A nanobody against ferredoxin

The starting design is a 126-residue nanobody modelled against a set of surface loops on its target, ferredoxin.

Target sequence: MQQEAGVDGEALEVWIDQDLCTGDGICAQYAPEVFELDIDGLAYVKSADDELLQDKGATTPVPLPLLTDVVDSAKECPGECIHVRRISDKVELFGPDAE

Starting design: QVQLVESGGGLVQPGGSLRLSCAASGFSFEDASNYSLGWFRQAPGQGLEAVAAILVSKNKIYYADSVKGRFTISRDNSKNTLYLQMNSLRAEDTAVYYCAAQRLRRGDYWYSEIYWGQGTLVTVSS

Computed backbone of the complex, before any changes:
Amino acid sequence: MQQEAGVDGEALEVWIDQDLCTGDGICAQYAPEVFELDIDGLAYVKSADDELLQDKGATTPVPLPLLTDVVDSAKECPGECIHVRRISDKVELFGPDAE
Amino acid sequence: QVQLVESGGGLVQPGGSLRLSCAASGFSFEDASNYSLGWFRQAPGQGLEAVAAILVSKNKIYYADSVKGRFTISRDNSKNTLYLQMNSLRAEDTAVYYCAAQRLRRGDYWYSEIYWGQGTLVTVSS
């Protein structure tokens, strides 16, 4: 499946809704450079410098080469808690709020 | 200000090799800890595909499954140049190859800016 909107060069960001996170770790399996389970058993995003961002709903920019892995994690997330949106206008392209 | 210029494309037979170069200006690879540096390709009528990248801040290299074991990304910081060594080329590798640099910022504001080269055509045909 081709994901043209996410690979046409636009800058995207990702965030996780911790209230819906099941803690299953699927996102960290798909994209370990972007996601990590914290000691509370919930998934969080990591900054470009590998810092775990523990604020609820924190966002991190998606490294363009990892976009497919991030999108796959959003599609496979059992809690439907992963949101990928365009930075410029905050339109969600992948995730539960995408059209 | 940031500019990326690709070179090294051309016509090659299946099984052959090419080495692509991407000369960067407007920033230094020595100071590129906030960058992702990579190669992307686009075949006619297809979307962009990530081929290989160096995630500098994470000290990690990415390869698409379709090129693993055949392509090698590298950089020479003293020449401010990114390379893609392409071996065992196949017809399906035919595409325009683009160099890209993605600048990411840390702190209270996440900033993602992506710079693209003009592309270099690689044609793999017998």
């Amino acid at each position: 499946m081709q994901q043209e909107a996410g690979v046409d060069g636009e800058a995207l960001e990702v965030w996780i809704d911790q209230d819906l996170c099941t803690g299953d770790g699927i996102c960290a399996q798909y994209a370990p450079e972007v996601f990590e389970l914290d000691i509370d058993g919930l998934a969080y995003v990591k900054s470009a410098d590998d810092e775990l961002l523990q604020d609820k709903g924190a966002t991190t920019p998606v490294p363009l080469p990892l976009l497919t892995d991030v999108v796959d994690s959003a599609k496979e997330c059992p809690g439907e808690c992963i949101h990928v949106r365009r930075i410029s206008d905050k339109v969600e392209l992948f995730g539960p709020d995408a059209e | 200000q940031v500019q990326l210029v690709e070179s090294g494309g051309g016509l090659v037979q299946p099984g052959g090799s090419l080495r692509l170069s991407c000369a960067a200006s407007g920033f230094s690879f020595e100071d590129a800890s906030n960058y992702s540096l990579g190669w992307f390709r686009q075949a006619p009528g297809q979307g962009l595909e990530a081929v290989a990248a160096i995630l500098v801040s994470k000290n990690k290299i990415y390869y698409a499954d379709s090129v693993k074991g055949r392509f090698t990304i590298s950089r020479d910081n003293s020449k401010n140049t990114l390379y893609l060594q392409m071996n065992s080329l196949r017809a399906e590798d035919t595409a325009v190859y683009y160099c890209a640099a993605q600048r990411l910022r840390r702190g209270d504001y996440w900033y993602s800016e992506i710079y693209w080269g003009q592309g270099t055509l690689v044609t793999v045909s017998s």

Numbering runs sequentially along each chain and follows no antibody scheme. All structures and binding effects described here are inferred by computation, not observed in experiments.

The target loop from Pro61 to Leu66 lies across the binder, whose Phe40, Ala50, Ala53 and Tyr62 surround target Pro65. Binder Ile114 and Trp116 meet target Leu64, and binder Gln102 hydrogen-bonds to the loop's backbone. In CDR3, Leu104 and Trp110 both span target Ala48 and Pro61. In CDR2, Lys58 and Lys60 form salt bridges with target Asp50 and Glu33, respectively. Each mutant is compared with the parent sequence, meaning the best design so far.

It seems that p.Lys58Phe, when placed in the parent sequence, is strongly unfavorable to predicted binding. Besides pairing with target Asp50, the lysine hydrogen-bonds to the backbone of target Glu33 and Ser47. Phenylalanine offers neither a charge nor a side-chain donor, which may explain why the mutant cannot be placed reliably on the target.

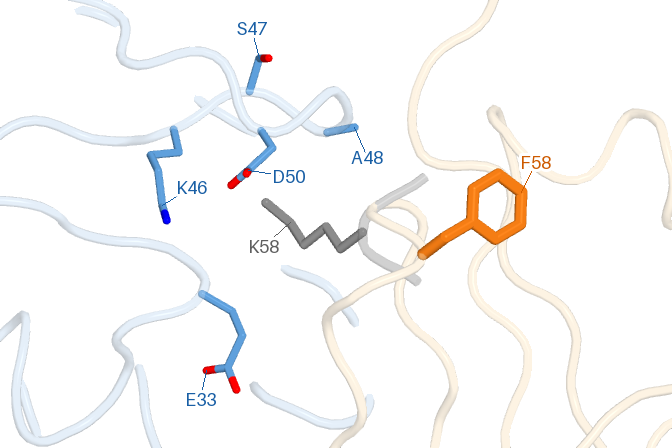
Binder p.Lys58Phe, with the old side chain gray, the new one orange, and target residues including Glu33, Ser47 and Asp50 blue. In every panel, a dashed line is a polar contact in that particular model; some don't hold up in repeat predictions, and the text doesn't count them.

Within the binder's CDR3, p.Ser112Ile is predicted to disfavor binding heavily. The serine only grazes target Ala11, Pro61 and Ile87, and with isoleucine no dependable pose emerges. The neighbors are nonpolar, but the space between them may be too small for a branched side chain.

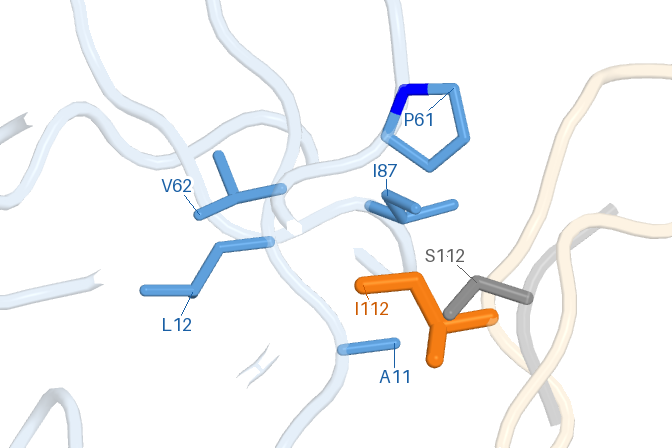
Binder p.Ser112Ile laid onto the parent's pose, near target Ala11, Pro61 and Ile87.

Consider p.Leu104Tyr, which greatly improves computed binding. Both side chains rest on target Ala48 and Pro61, so the partners alone do not explain the gain, though a broad ring may cover the alanine and proline better. Binder Trp110 also picks up target Asp49 and gives up its hydrogen bond to the backbone of target Thr59. This mutant becomes the parent sequence.

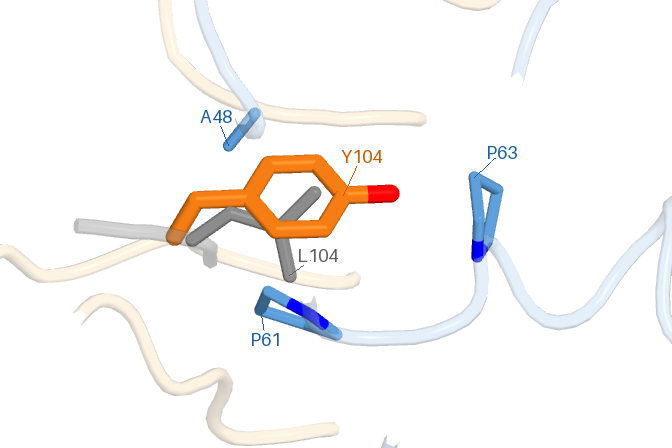
Binder p.Leu104Tyr with target Ala48, Pro61 and Pro63.

Placed in this new parent, p.Lys58Gly seems highly unfavorable to modelled binding. Glycine keeps none of the lysine's interactions, and the binder shifts. Its Val56 now touches target Ala48, but its Ser57 loses the hydrogen bond there and its Leu55 leaves target Leu66. Since both bulky and minimal replacements fare badly, the missing amino group is the likely cause.

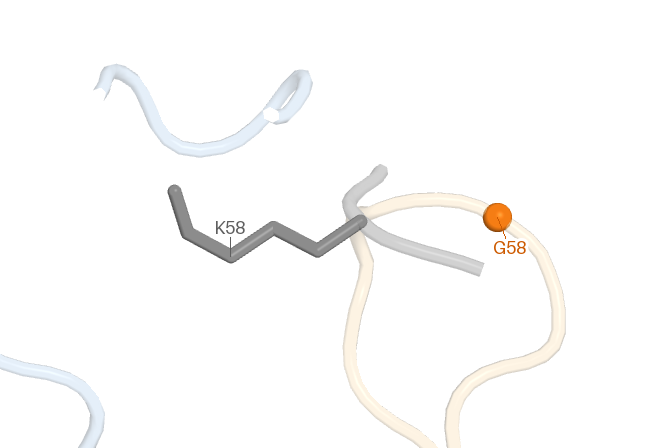
Binder p.Lys58Gly, with the old binder laid onto the new pose.

The replacement p.Ile114Lys in CDR3 strongly disfavors predicted binding. Isoleucine lies against target Ala11 and Leu64, whereas lysine pairs with target Asp8 in a different pose. The new salt bridge apparently cannot repay the lost hydrophobic packing.

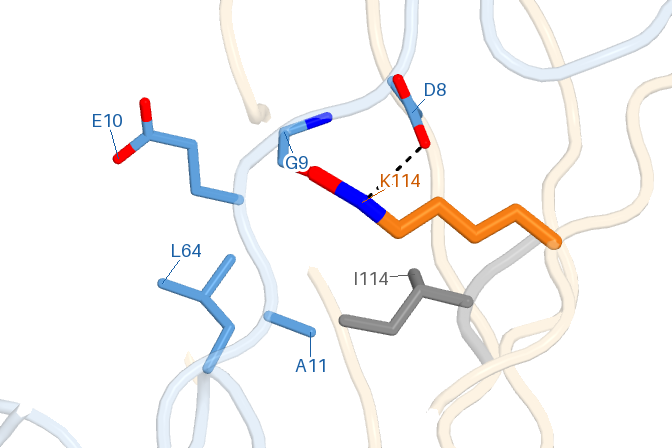
Binder p.Ile114Lys with target Asp8, Ala11 and Leu64.

Take p.Gln102Glu, which leaves computed binding about where it is. Glutamate retains the contact with target Pro63 and the backbone hydrogen bond at Leu64. It loses the bond to target Val62, as expected when an amide's donor is removed. Binder Lys58 and Ile114 also stop packing against target Asp50 and Leu64, respectively. The contacts do not explain why these losses cost so little. The parent keeps glutamine.

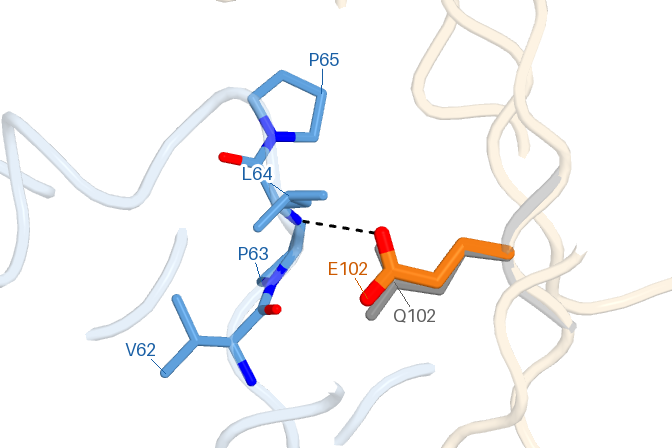
Binder p.Gln102Glu beside target Val62 through Pro65.

It appears that p.Tyr104Met is unfavorable to predicted binding. Methionine holds target Pro61 but not Ala48, perhaps because a thin chain covers less surface than a ring. The pose shifts, bringing binder Tyr35 onto both residues, while binder Tyr62 leaves target Pro65 and binder Trp110 leaves target Ser47 and Asp49.

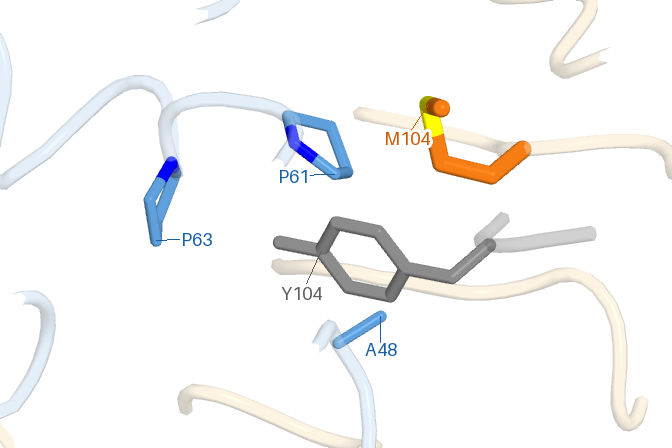
Binder p.Tyr104Met with target Ala48, Pro61 and Pro63.

In CDR3, p.Ser112Tyr sharply disfavors modelled binding. The serine sits against target Pro61 in this parent, and the mutant has no trustworthy placement. As with isoleucine, crowding is the simplest reading.

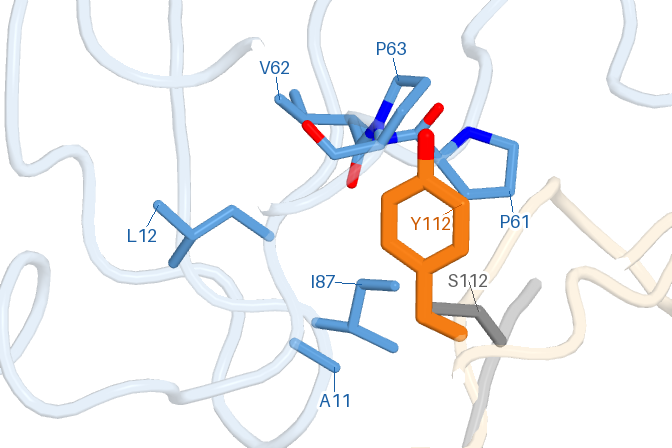
Binder p.Ser112Tyr laid onto the parent's pose, near target Ala11, Pro61 and Ile87.

Consider p.Asn34Phe, which is expected to worsen binding greatly. This CDR1 asparagine merely brushes target Ala48 and Asp49, and phenylalanine finds no lasting partner. The binder shifts, its Tyr35 again settling on target Ala48 and Pro61. Its Leu55 and Tyr62 come off target Pro65, and Leu55 also leaves target Leu66. Why so peripheral a replacement moves the binder is unclear.

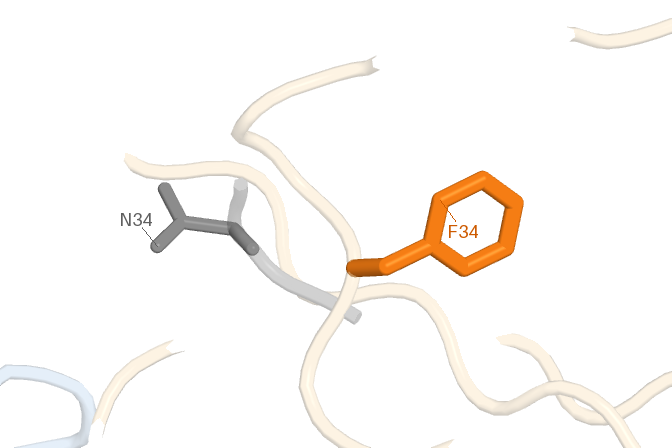
Binder p.Asn34Phe, with the old binder laid onto the new pose.

It seems that p.Ser36Thr, introduced into the parent sequence, is favorable to predicted binding. The CDR1 serine has no consistent contact, but threonine reaches target Pro65, and binder Leu55 trades that proline for target Pro63. The added methyl group plausibly fills a small gap beside the ring. The replacement is carried forward with Tyr104.

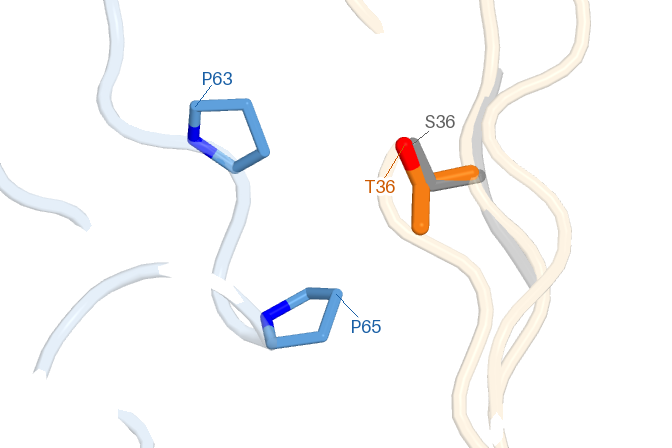
Binder p.Ser36Thr with target Pro63 and Pro65.

Within CDR3, p.Tyr109Gly has a roughly neutral influence on computed binding. The tyrosine only skims target Lys90 and glycine makes no persistent contact, so the ring probably contributes little. The parent sequence is unchanged.

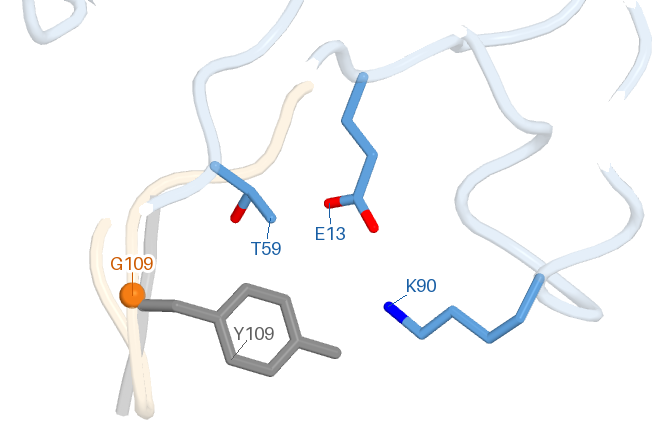
Binder p.Tyr109Gly with target Glu13, Thr59 and Lys90.

Take p.Ile114Pro, which makes predicted binding much worse. Where isoleucine covers target Ala11 and Leu64, proline yields no credible complex. It may both remove that packing and distort the backbone at the end of CDR3.

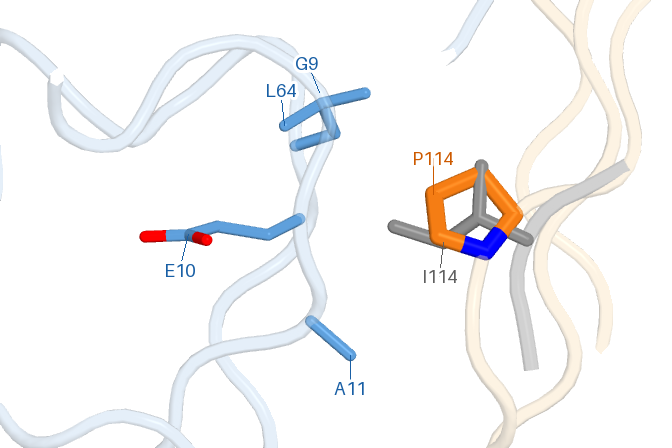
Binder p.Ile114Pro laid onto the parent's pose, near target Gly9, Ala11 and Leu64.

In the parent sequence, p.Gln102Tyr appears very unfavorable to modelled binding. Glutamine lies along target Pro63 and bonds to the backbone on either side, while the mutant's pose is uncertain. Given that the similarly sized glutamate is tolerated, the ring is probably too bulky for this close approach.

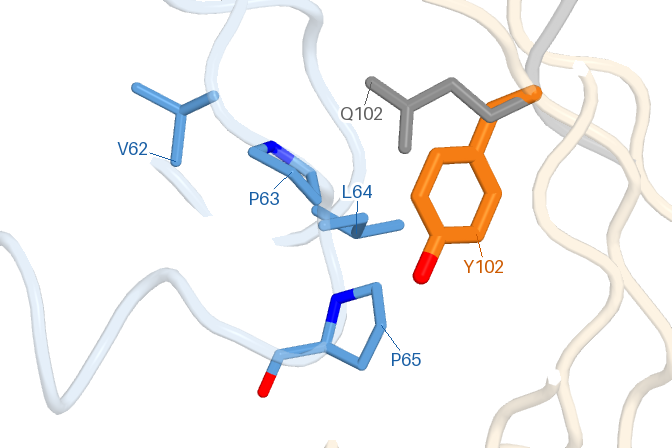
Binder p.Gln102Tyr laid onto the parent's pose, beside target Val62 through Pro65.

The replacement p.Thr36Trp in CDR1 is predicted to disfavor binding severely. Tryptophan extends the contact from target Pro65 to Pro63 and Leu64, but the binder shifts and its Tyr35 moves onto target Ala48 and Pro61. Binder Lys58 loses its packing with target Glu33, its hydrogen bond to Ser47 and its salt bridge to Asp50. A gap that suits a methyl group seems unable to take an indole without displacing CDR2.

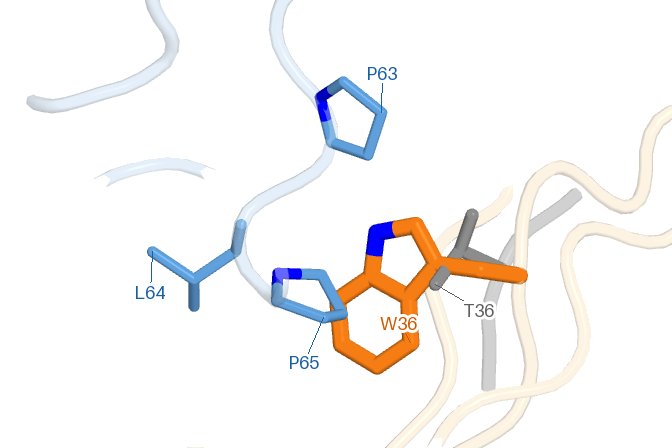
Binder p.Thr36Trp with target Pro63, Leu64 and Pro65.

Consider p.Tyr104His, which greatly weakens computed binding. Histidine still touches target Ala48 and Pro61. Binder Tyr62 and Gln102 gain packing with target Leu66 and Leu64, respectively, while binder Lys60 loses its salt bridge to target Glu33. A smaller, more polar ring may cover the patch poorly, though the local contacts do not show it.

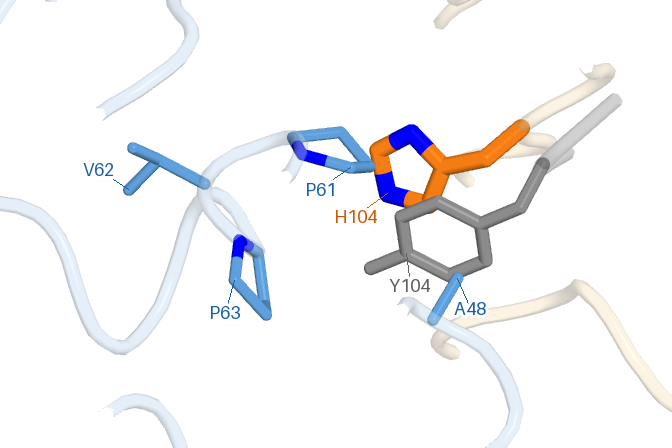
Binder p.Tyr104His with target Ala48 and Pro61 through Pro63.

It seems that p.Tyr104Leu, which restores the original residue with Thr36 now present, is strongly unfavorable to predicted binding. Leucine keeps target Ala48 and Pro61, but binder Lys60 loses its salt bridge to target Glu33 and binder Tyr111 leaves target Ile87. Tyrosine thus outperforms leucine with either serine or threonine at binder position 36.

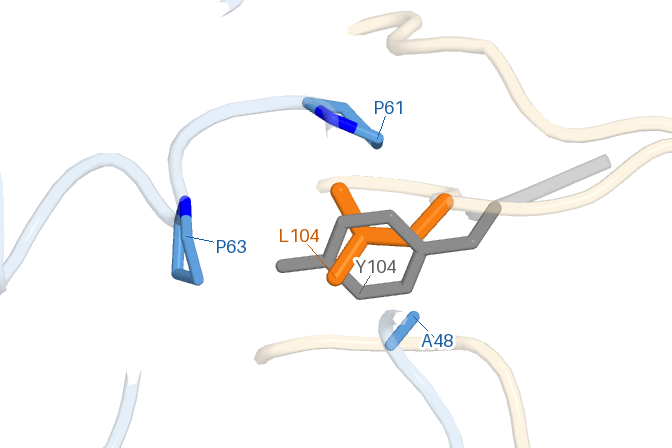
Binder p.Tyr104Leu with target Ala48, Pro61 and Pro63.

The best design overall is p.Ser36Thr/p.Leu104Tyr. Its interface is modelled with confidence, and its predicted binding is far better than that of the starting design.

Final design: QVQLVESGGGLVQPGGSLRLSCAASGFSFEDASNYTLGWFRQAPGQGLEAVAAILVSKNKIYYADSVKGRFTISRDNSKNTLYLQMNSLRAEDTAVYYCAAQRYRRGDYWYSEIYWGQGTLVTVSS

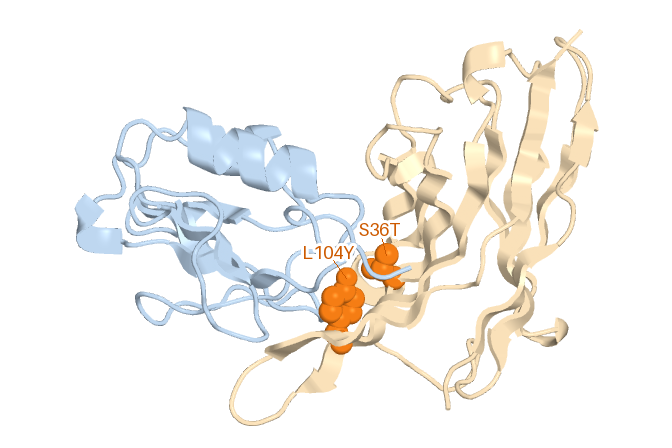
The final complex, with ferredoxin pale blue, the binder pale orange, and the side chains of binder Thr36 and Tyr104 as orange spheres.

The predictions favor a binder that fits closely around target Pro61 through Leu66 and offers positive charge to target Glu33 and Asp50. Binder position 104 does best with tyrosine over target Ala48 and Pro61, where leucine, methionine and histidine all fall short. Binder position 36 favors the modest bulk of threonine beside target Pro65. Among the residues tried, the binder also does best with lysine at 58 for its salt bridge and backbone hydrogen bonds, hydrophobic isoleucine at 114, and small serine at 112. Its position 102 accepts glutamine or glutamate, and the ring at 109 appears dispensable. The framework contacts around target Leu64 and Pro65 persist in the final design but are untested.

The predictions argue against large aromatic groups at binder positions 34, 36, 58, 102 and 112, and against lysine or proline at 114. New contacts also deserve caution when they come with a displaced binder, since every mutant that settles into a shifted or different pose is predicted to bind worse than its parent.